The target was Peptidase B from Enterobacterales, possibly a single domain of it: MTTETMQITLSHQPADARWGEKALLSTNNDGITIHLTGNGKLGAIQRAARKIDGQGIRQVTLAGEGWGLEQSWAFWQGFRGPKGQRSVEWPQLSADDRQELDRRLKIVDWVRDTINMPAEDLGPEQLRPAPLT

The starting antibody Fv, numbered sequentially along each chain, was: VH: EVQLVESGGGLVKPGGSLKLSCAASGFTISNQLMSWVRQTPEKRLELVAHIGFNGDYTYYPDTVKGRFTISRDNAKNTLYLQMSSLKSEDTAMYYCTRSLFIMFTPDYWGQGTTLTVSS VL: DIVMTQSHKFMSTSVGDRVSITCKASQDIEGDLAWYQQRPGQSPKLLIYSASVRHTGVPDRFTGSGSGTDFTFTISSVQAEDLAVYYCQQSEDEAYTFGGGTKLEIK

Predicted complex (target, then binder):
């Protein structure tokens, strides 16, 4: 049996009052909504993603409107953890934006793989740190 | 109706082990943040352990890390807390809790089961 | 860990009075705060979450307010059954912590 992914949507409308004044998150039968009603919307996405990860949710789909490159990247920054497998079904992005997302994802994986390599596999040229963007 | 019923508490000597159980009914624990929270004799409430949606995600505060293991059996709708290397400061009422979905807020608490660690 | 401080361990009041219980967080927790009632011999019961939202079935005489680090729980007209210990809890993340509790005594 496959585990269904959690649908994550964005909204610029406030959540229903039962979630709290200025609530960051709300849920329904279809998934989780991140409510972007304040300042620093990319930071809010990142904070929302950390809360979602803290529930032990590991498989998500970024669904609906508003998931561009920077929003998708902000979500990943909050959703990624030090250990464990995570799965994100990314939104439809332009070819250029998808290429940039993949580049950012690969740079992070490169740094983690280098740190975890056995010492005998790391010569002088392999110890160069990955560039930050 | 939602019910959480803890069992397995008792008197244990320091260094001993004990396993607590929590039978849940009225909801399915597999898609819930489930937790153990204890109340000391001084009436302080302390988080002991979480288990998340994915059973391989667990959290323990440093006071119990390495000594306690939270687990669940989704087929039996039952939560467990395996405790080892017990200390006198582990003496408490142990509550099974369910949190509000997507929040770190226990909204339902069982009746509790008492652990006493004493020579 | 985020330390939650309830400065009054005991408060004494009378039926019909307005009483407020305070809670202070050691760092900014925005609105991620809950209030619990524990009557004698009972388990804790969630009253307020997200600083100000009443949980289902909680009477409207119970209210919560505050944000950041300073939070207040108010009973607008105390009733005899409100004899209990009241705990605050930060719900900012998975490492959540509780205040030490405030016991409300009814004269």
């Amino acid at each position: 049996m496959t585990t269904e992914t959690m649908q994550i949507t964005l909204s610029h409308q406030p959540a229903d009052a039962r979630w709290g004044e200025k609530a960051l998150l709300s849920t329904n039968n279809d998934g989780i909504t991140i409510h972007l009603t304040g300042n620093g919307k990319l930071g809010a996405i990142q904070r929302a993603a950390r809360k979602i990860d803290g529930q032990g949710i590991r498989q998500v789909t970024l669904a609906g409107e508003g998931w561009g490159l920077e929003q998708s990247w902000a979500f990943w920054q909050g959703f990624r953890g030090p250990k464990g497998q995570r799965s994100v079904e990314w939104p439809q992005l332009s070819a250029d934006d998808r290429q940039e997302l993949d580049r950012r994802l690969k740079i992070v994986d490169w740094v983690r793989d280098t740190i975890n390599m056995p010492a005998e596999d790391l010569g002088p040229e392999q110890l160069r740190p990955a560039p930050l963007t | 109706e939602v019910q959480l019923v803890e069992s397995g508490g008792g008197l244990v000597k320091p260094g001993g082990s004990l396993k607590l159980s929590c039978a849940a009914s009225g909801f399915t624990i597999s898609n819930q943040l489930m937790s153990w929270v204890r109340q000391t004799p001084e009436k302080r409430l302390e988080l002991v352990a979480h288990i998340g949606f994915n059973g391989d995600y667990t959290y323990y505060p440093d006071t119990v890390k390495g000594r306690f293991t939270i687990s669940r059996d989704n087929a039996k709708n039952t939560l467990y807390l395996q405790m080892s290397s017990l200390k006198s400061e582990d003496t408490a009422m142990y509550y099974c809790t369910r949190s509000l979905f997507i929040m770190f807020t226990p909204d339902y608490w069982g009746q509790g089961t008492t652990l006493t660690v004493s020579s | 860990d985020i330390v939650m401080t309830q400065s009054h361990k005991f408060m004494s009041t009378s039926v019909g009075d307005r009483v407020s219980i305070t809670c202070k967080a050691s760092q900014d927790i925005e609105g991620d705060l809950a209030w619990y009632q524990q009557r004698p011999g009972q388990s804790p019961k969630l009253l307020i979450y997200s600083a100000s939202v009443r949980h289902t079935g909680v009477p409207d005489r119970f209210t919560g307010s505050g944000s950041g680090t300073d939070f207040t729980f108010t009973i607008s007209s105390v009733q005899a059954e409100d004899l209990a210990v009241y705990y605050c809890q930060q719900s900012e993340d998975e490492a959540y912590t509780f205040g030490g509790g405030t016991k409300l005594e009814i004269k």

All structures and binding outcomes here were predicted by a model, not measured.

The first variant was heavy F53I/I102T. Phe53, in CDR-H2, lay against target Met6, Gln55 and Ile57, while Ile102, in CDR-H3, touched target Leu25, Thr27, Ile32, Ile52 and Gln55. By the model, binding was about as likely as before, so the start remained the running best. Both smaller residues reached less of the target, but Ile53 kept a backbone hydrogen bond to target Gln55, and Thr102 still met target Leu25, Thr27 and Ile32, which may have sufficed.

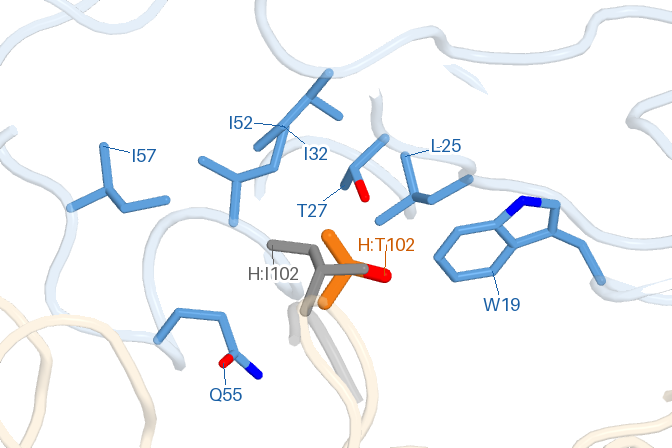
Heavy I102T near target Leu25, Thr27 and Ile32, with the old side chain gray, the new one orange and target residues blue. Throughout, dashed lines are the polar contacts of just the one model drawn; the text counts only contacts that most of the models share.

Next came heavy G52L/F101V. Gly52 grazed target Gln55 and Gly56, and Phe101 rested on target Thr27. This variant was far less likely to bind, by the model, and could not be placed reliably. Leucine may have crowded a spot suited to glycine, or valine may have been too short to replace the ring.

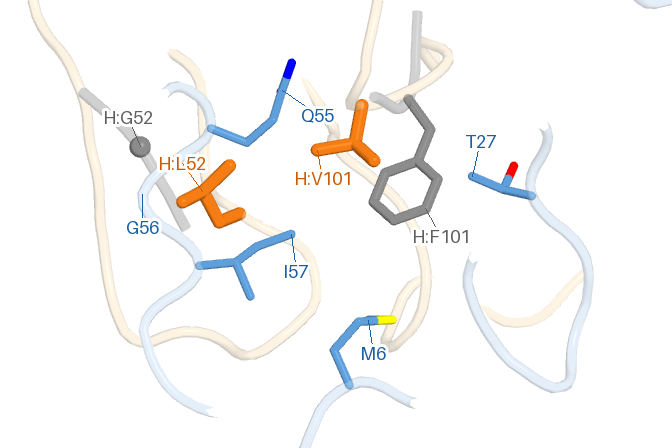
Heavy G52L/F101V with target Thr27, Gln55 and Gly56.

Heavy Y57R/F101Y changed that same phenylalanine and a CDR-H2 tyrosine lying over target Gly56 and Arg58. The predicted chance of binding held steady. Tyr101 kept the contact with target Thr27. Arg57 formed a salt bridge to target Asp53 but also approached target Arg86, so attraction and repulsion may have canceled.

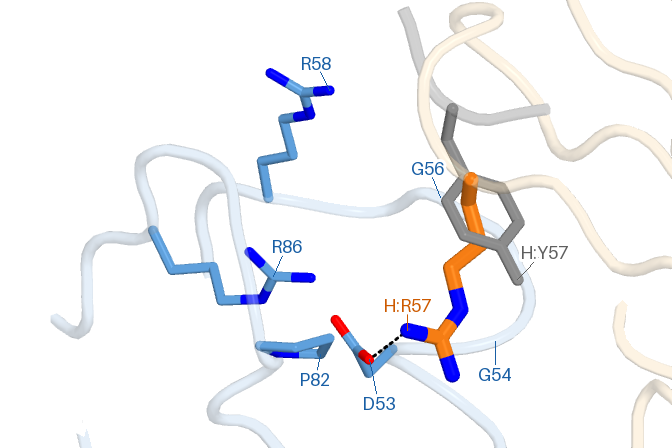
Heavy Y57R among target Asp53, Gly56, Arg58 and Arg86.

Heavy F53N/Y57E put polar residues in place of the CDR-H2 rings that touched target Met6 and the stretch from Gln55 to Arg58. The model judged it less likely to bind and gave no dependable pose. Possibly asparagine suited the greasy target Met6 and Ile57 poorly, or glutamate was repelled by target Asp53.

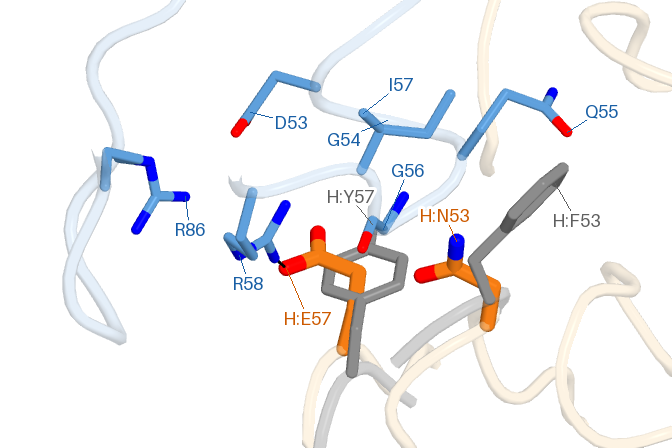
Heavy F53N/Y57E beside target Asp53, Gln55, Ile57 and Arg58.

Heavy G55D was paired with light S50G. Gly55 had no lasting target contact, while Ser50, in CDR-L2, hydrogen-bonded to the backbone of target Trp19. The variant was more likely to bind, by the model, and became the running best. Neither new residue touched the target consistently. Heavy Tyr57 gained contact with target Gly54 and heavy Phe53 lost it with target Gln55, but these shifts did not clearly explain the gain.

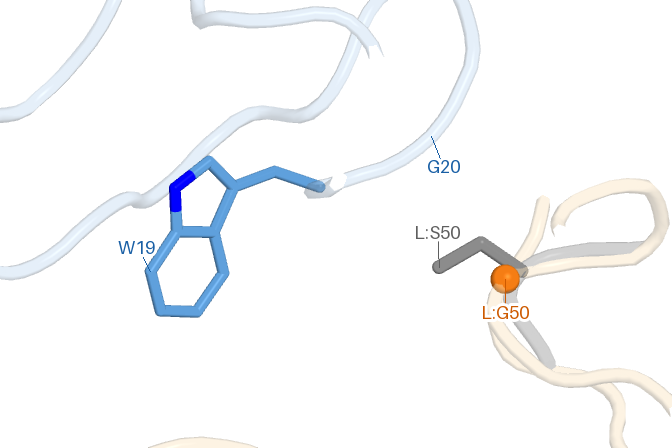
Light S50G next to target Trp19 and Gly20.

Heavy F53Y was then combined with light E94Q. Phe53 now touched target Met6, Gly56 and Ile57, and Glu94, in CDR-L3, only brushed target Gly54. Binding was predicted to be no more or less likely. Both replacements reproduced the old contacts, suggesting that the added hydroxyl and the lost charge mattered little here.

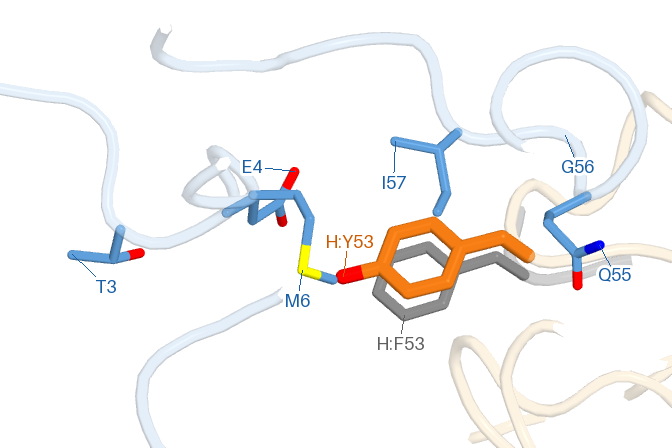
Heavy F53Y with target Met6, Gln55, Gly56 and Ile57.

In heavy N54Q/I102N, the original Asn54 hydrogen-bonded to the backbone of target Gly56. Ile102 sat against target Trp19, Leu25, Thr27 and Ile32, with a backbone hydrogen bond to target Gln55. The model rated binding far less likely and found no trustworthy pose. An amide is costly to bury in a largely hydrophobic patch, and glutamine may have been too long at 54; either could have been responsible.

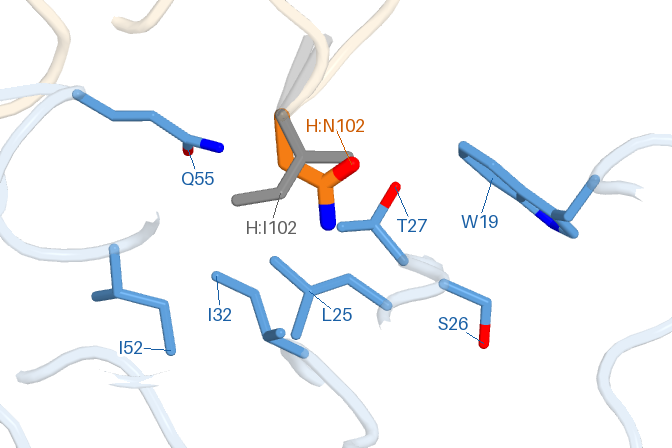
Heavy I102N facing target Trp19, Leu25, Thr27 and Ile32.

Heavy N54F/F104H altered the same asparagine along with Phe104, which covered target Gly54 and Gln55 from CDR-H3. This variant was much less likely to bind, by the model, and its placement was uncertain. A bulky ring may not have fit at 54, and the more polar histidine may have made a poorer cover at 104.

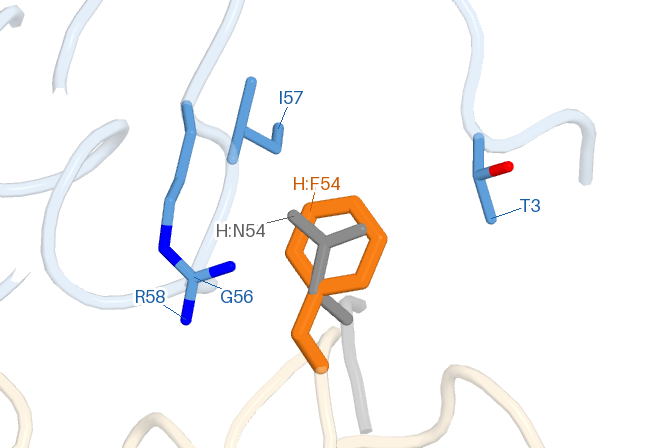
Heavy N54F near target Gly56, Ile57 and Arg58.

Heavy Y57R returned, this time with light Y49V. Tyr57 touched target Asp53, Gly54, Gly56 and Arg58, and framework Tyr49 hydrogen-bonded to the backbone of target Arg18. The predicted likelihood of binding was essentially unchanged. Arg57 again paired with target Asp53 while nearing target Arg86. Val49 made no stable contact, so the tyrosine's hydrogen bond appeared dispensable.

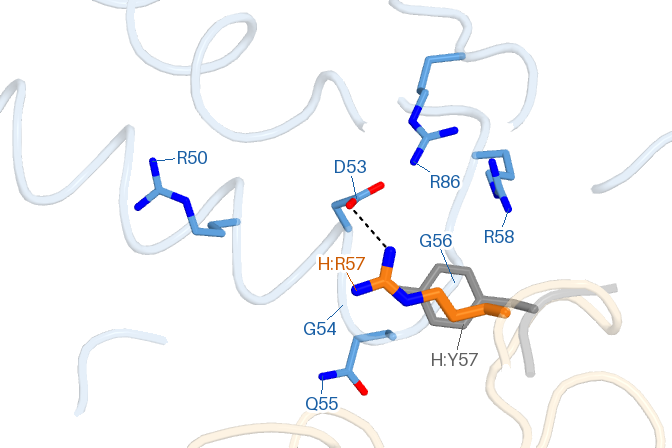
Heavy Y57R with target Asp53, Gly54, Gly56 and Arg86.

Heavy N54S/L100F replaced the asparagine bonded to target Gly56 and a CDR-H3 leucine with no regular target contact. By the model, it was more likely to bind, and both mutations entered the running best. Ser54 held the backbone of target Gly56 through both its main chain and its side chain, plausibly because a small polar residue allowed a close approach. Phe100 made no persistent contact, though it might have helped by shaping its loop.

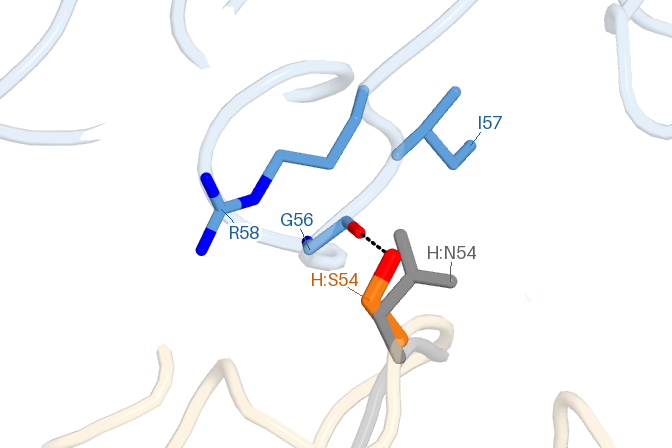
Heavy N54S beside target Gly56, Ile57 and Arg58.

Heavy L33G/S54Y changed that new serine and Leu33, which leaned on target Gln55 from CDR-H1. Binding became far less likely in the model, with no credible pose. Glycine offered no side chain to support target Gln55. This was also the third poor result with a residue larger than asparagine at 54, hinting at limited room, although each had come with a second mutation.

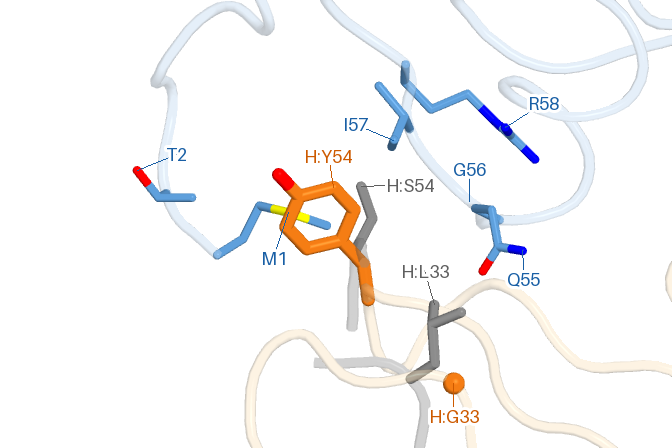
Heavy L33G/S54Y with target Gln55, Gly56 and Arg58.

Heavy L33I/Y57H involved the same leucine and the tyrosine, which now hydrogen-bonded to the backbone of target Asp53 and touched target Gly54 and Gly56. The variant was predicted to be less likely to bind. Ile33 still met target Gln55, and His57 hydrogen-bonded to target Arg58 and the backbone of target Gly54. These reasonable-looking contacts did not account for the decline.

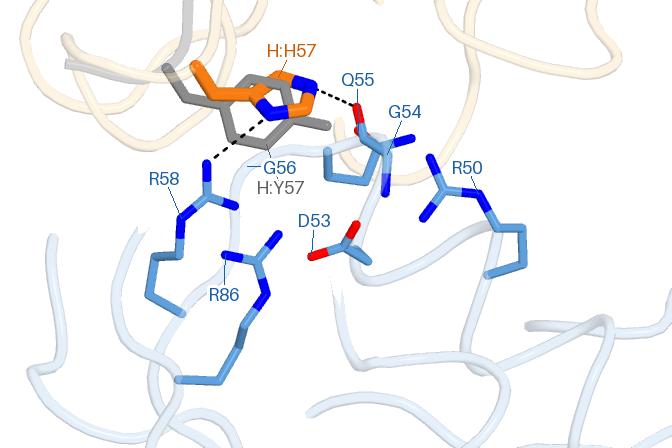
Heavy Y57H among target Asp53, Gly54, Gly56 and Arg58.

Heavy Y57S was tried with light G31V. Tyr57 lay along target Asp53, Gly54 and Gly56, whereas Gly31, in CDR-L1, had no consistent partner. The model found this variant more likely to bind, making it the running best. Ser57 only skimmed the target, Val31 reached target Lys22, and heavy Phe53 regained target Gln55. Valine against the lysine's hydrocarbon stem may have helped, as may a better-seated CDR-H2, but the two mutations were not tested apart.

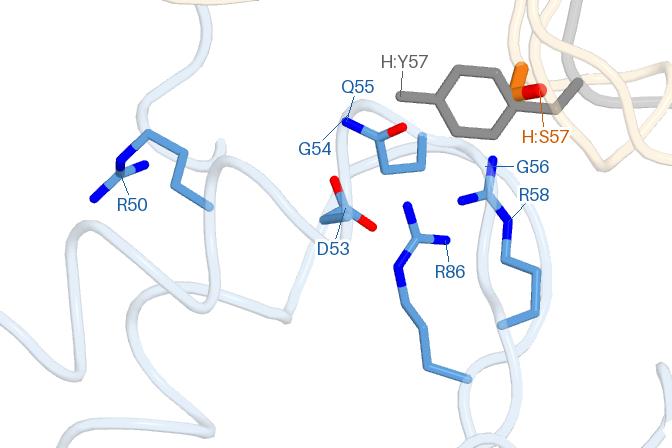
Heavy Y57S near target Gln55, Gly56 and Arg58.

In heavy F53Y/I102L, the old Phe53 spanned target Gln55 to Ile57, and Ile102 occupied the patch around target Trp19, Leu25, Thr27 and Ile32. Binding was less likely, by the model. Tyr53 lost its packing against target Gln55, while Leu102 kept all the isoleucine's contacts and added target Ser26. Since F53Y had been tolerated earlier, leucine's different branching was the likelier cause, though the background had changed.

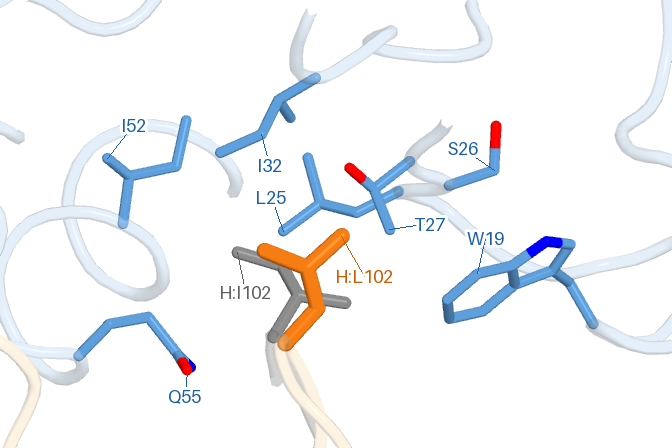
Heavy I102L with target Trp19, Leu25, Ser26, Thr27 and Ile32.

Light Y49K/V53F changed two neighbors of target Arg18: Tyr49 bonded to its backbone, and Val53, in CDR-L2, rested against it. The model considered the result less likely to bind. Lys49 found no steady partner, Phe53 contacted target Trp19 and Gly20 instead, and light Glu92 lost a salt bridge to target Lys51. Valine had been tolerated at 49, so the added positive charge near an arginine, or the bulk at 53, seemed more suspect than the missing hydrogen bond.

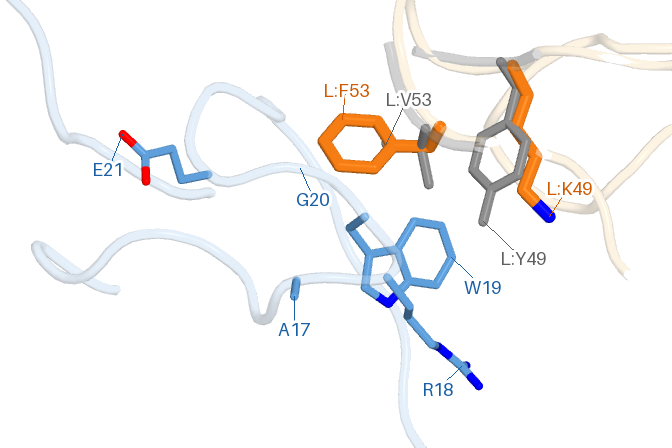
Light Y49K/V53F by target Arg18, Trp19 and Gly20.

Heavy L33I/F53I swapped two residues touching target Gln55, with Phe53 also reaching target Gly56 and Ile57. The variant was about as likely to bind as the running best, by the model. Ile33 preserved its contact, while Ile53 kept only the backbone hydrogen bond to target Gln55, suggesting that the ring was not essential. Light Glu92 again lost its salt bridge, here without evident cost.

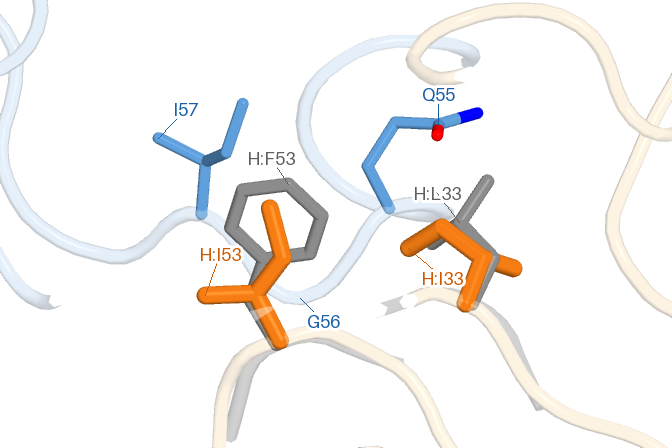
Heavy L33I/F53I with target Gln55, Gly56 and Ile57.

Heavy D56E with light D32P altered two salt bridges: Asp56, in CDR-H2, to target Arg58, and Asp32, in CDR-L1, to target Lys51. The model made binding far less likely. Glu56 kept the charge but not the bridge, and Pro32 merely grazed target Trp19. Heavy Phe53 also lost its packing with target Gln55, and light Val31 with target Lys22. Losing both ion pairs probably hurt, and proline may have distorted its loop.

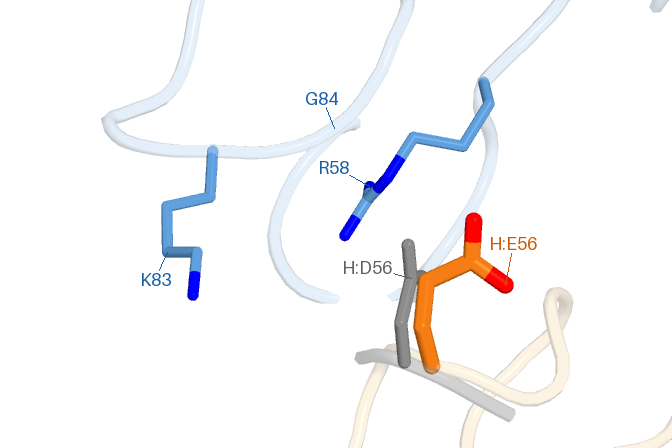
Heavy D56E near target Arg58, Lys83 and Gly84.

The best design overall carried heavy N54S/G55D/Y57S/L100F and light G31V/S50G. By the model, it was far more likely to bind than the start, and its interface was predicted with confidence.

Its sequence was: VH: EVQLVESGGGLVKPGGSLKLSCAASGFTISNQLMSWVRQTPEKRLELVAHIGFSDDSTYYPDTVKGRFTISRDNAKNTLYLQMSSLKSEDTAMYYCTRSFFIMFTPDYWGQGTTLTVSS VL: DIVMTQSHKFMSTSVGDRVSITCKASQDIEVDLAWYQQRPGQSPKLLIYGASVRHTGVPDRFTGSGSGTDFTFTISSVQAEDLAVYYCQQSEDEAYTFGGGTKLEIK

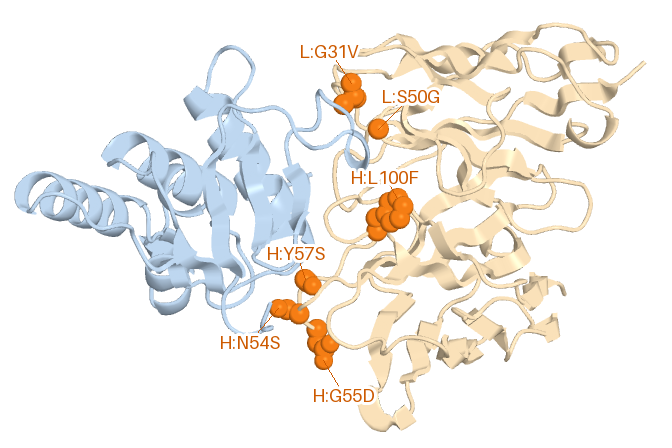
The final complex, with the target pale blue, the binder pale orange and side chains that differ from the start as orange spheres.

Because mutations always came in pairs, preferences at single positions remained inferences. The predictions favored a hydrophobic CDR-H3, with rings at heavy 101 and 104, Met103 against target Trp19, and a beta-branched residue at heavy 102 facing target Leu25, Thr27 and Ile32. Isoleucine was retained there and threonine tolerated, while variants with leucine or asparagine fared worse.

Along target Gln55 to Arg58, they favored backbone hydrogen bonds from heavy 53 and 54, with a hydrophobic side chain at 53, a small polar one at 54, and an aliphatic one at heavy 33. Serine was enough at heavy 57. The target's basic residues were best met by short or well-placed acids: heavy Asp56 for target Arg58, light Glu30 for target Arg47, and light Asp32 and Glu92 for target Lys51. Compact valines at light 31 and 53 suited target Lys22 and Arg18.

The predictions argued against bulk at heavy 52 or 54, stripping side chains from heavy 33 or 101, positive charge or bulk beside target Arg18, and disturbing the two aspartate salt bridges.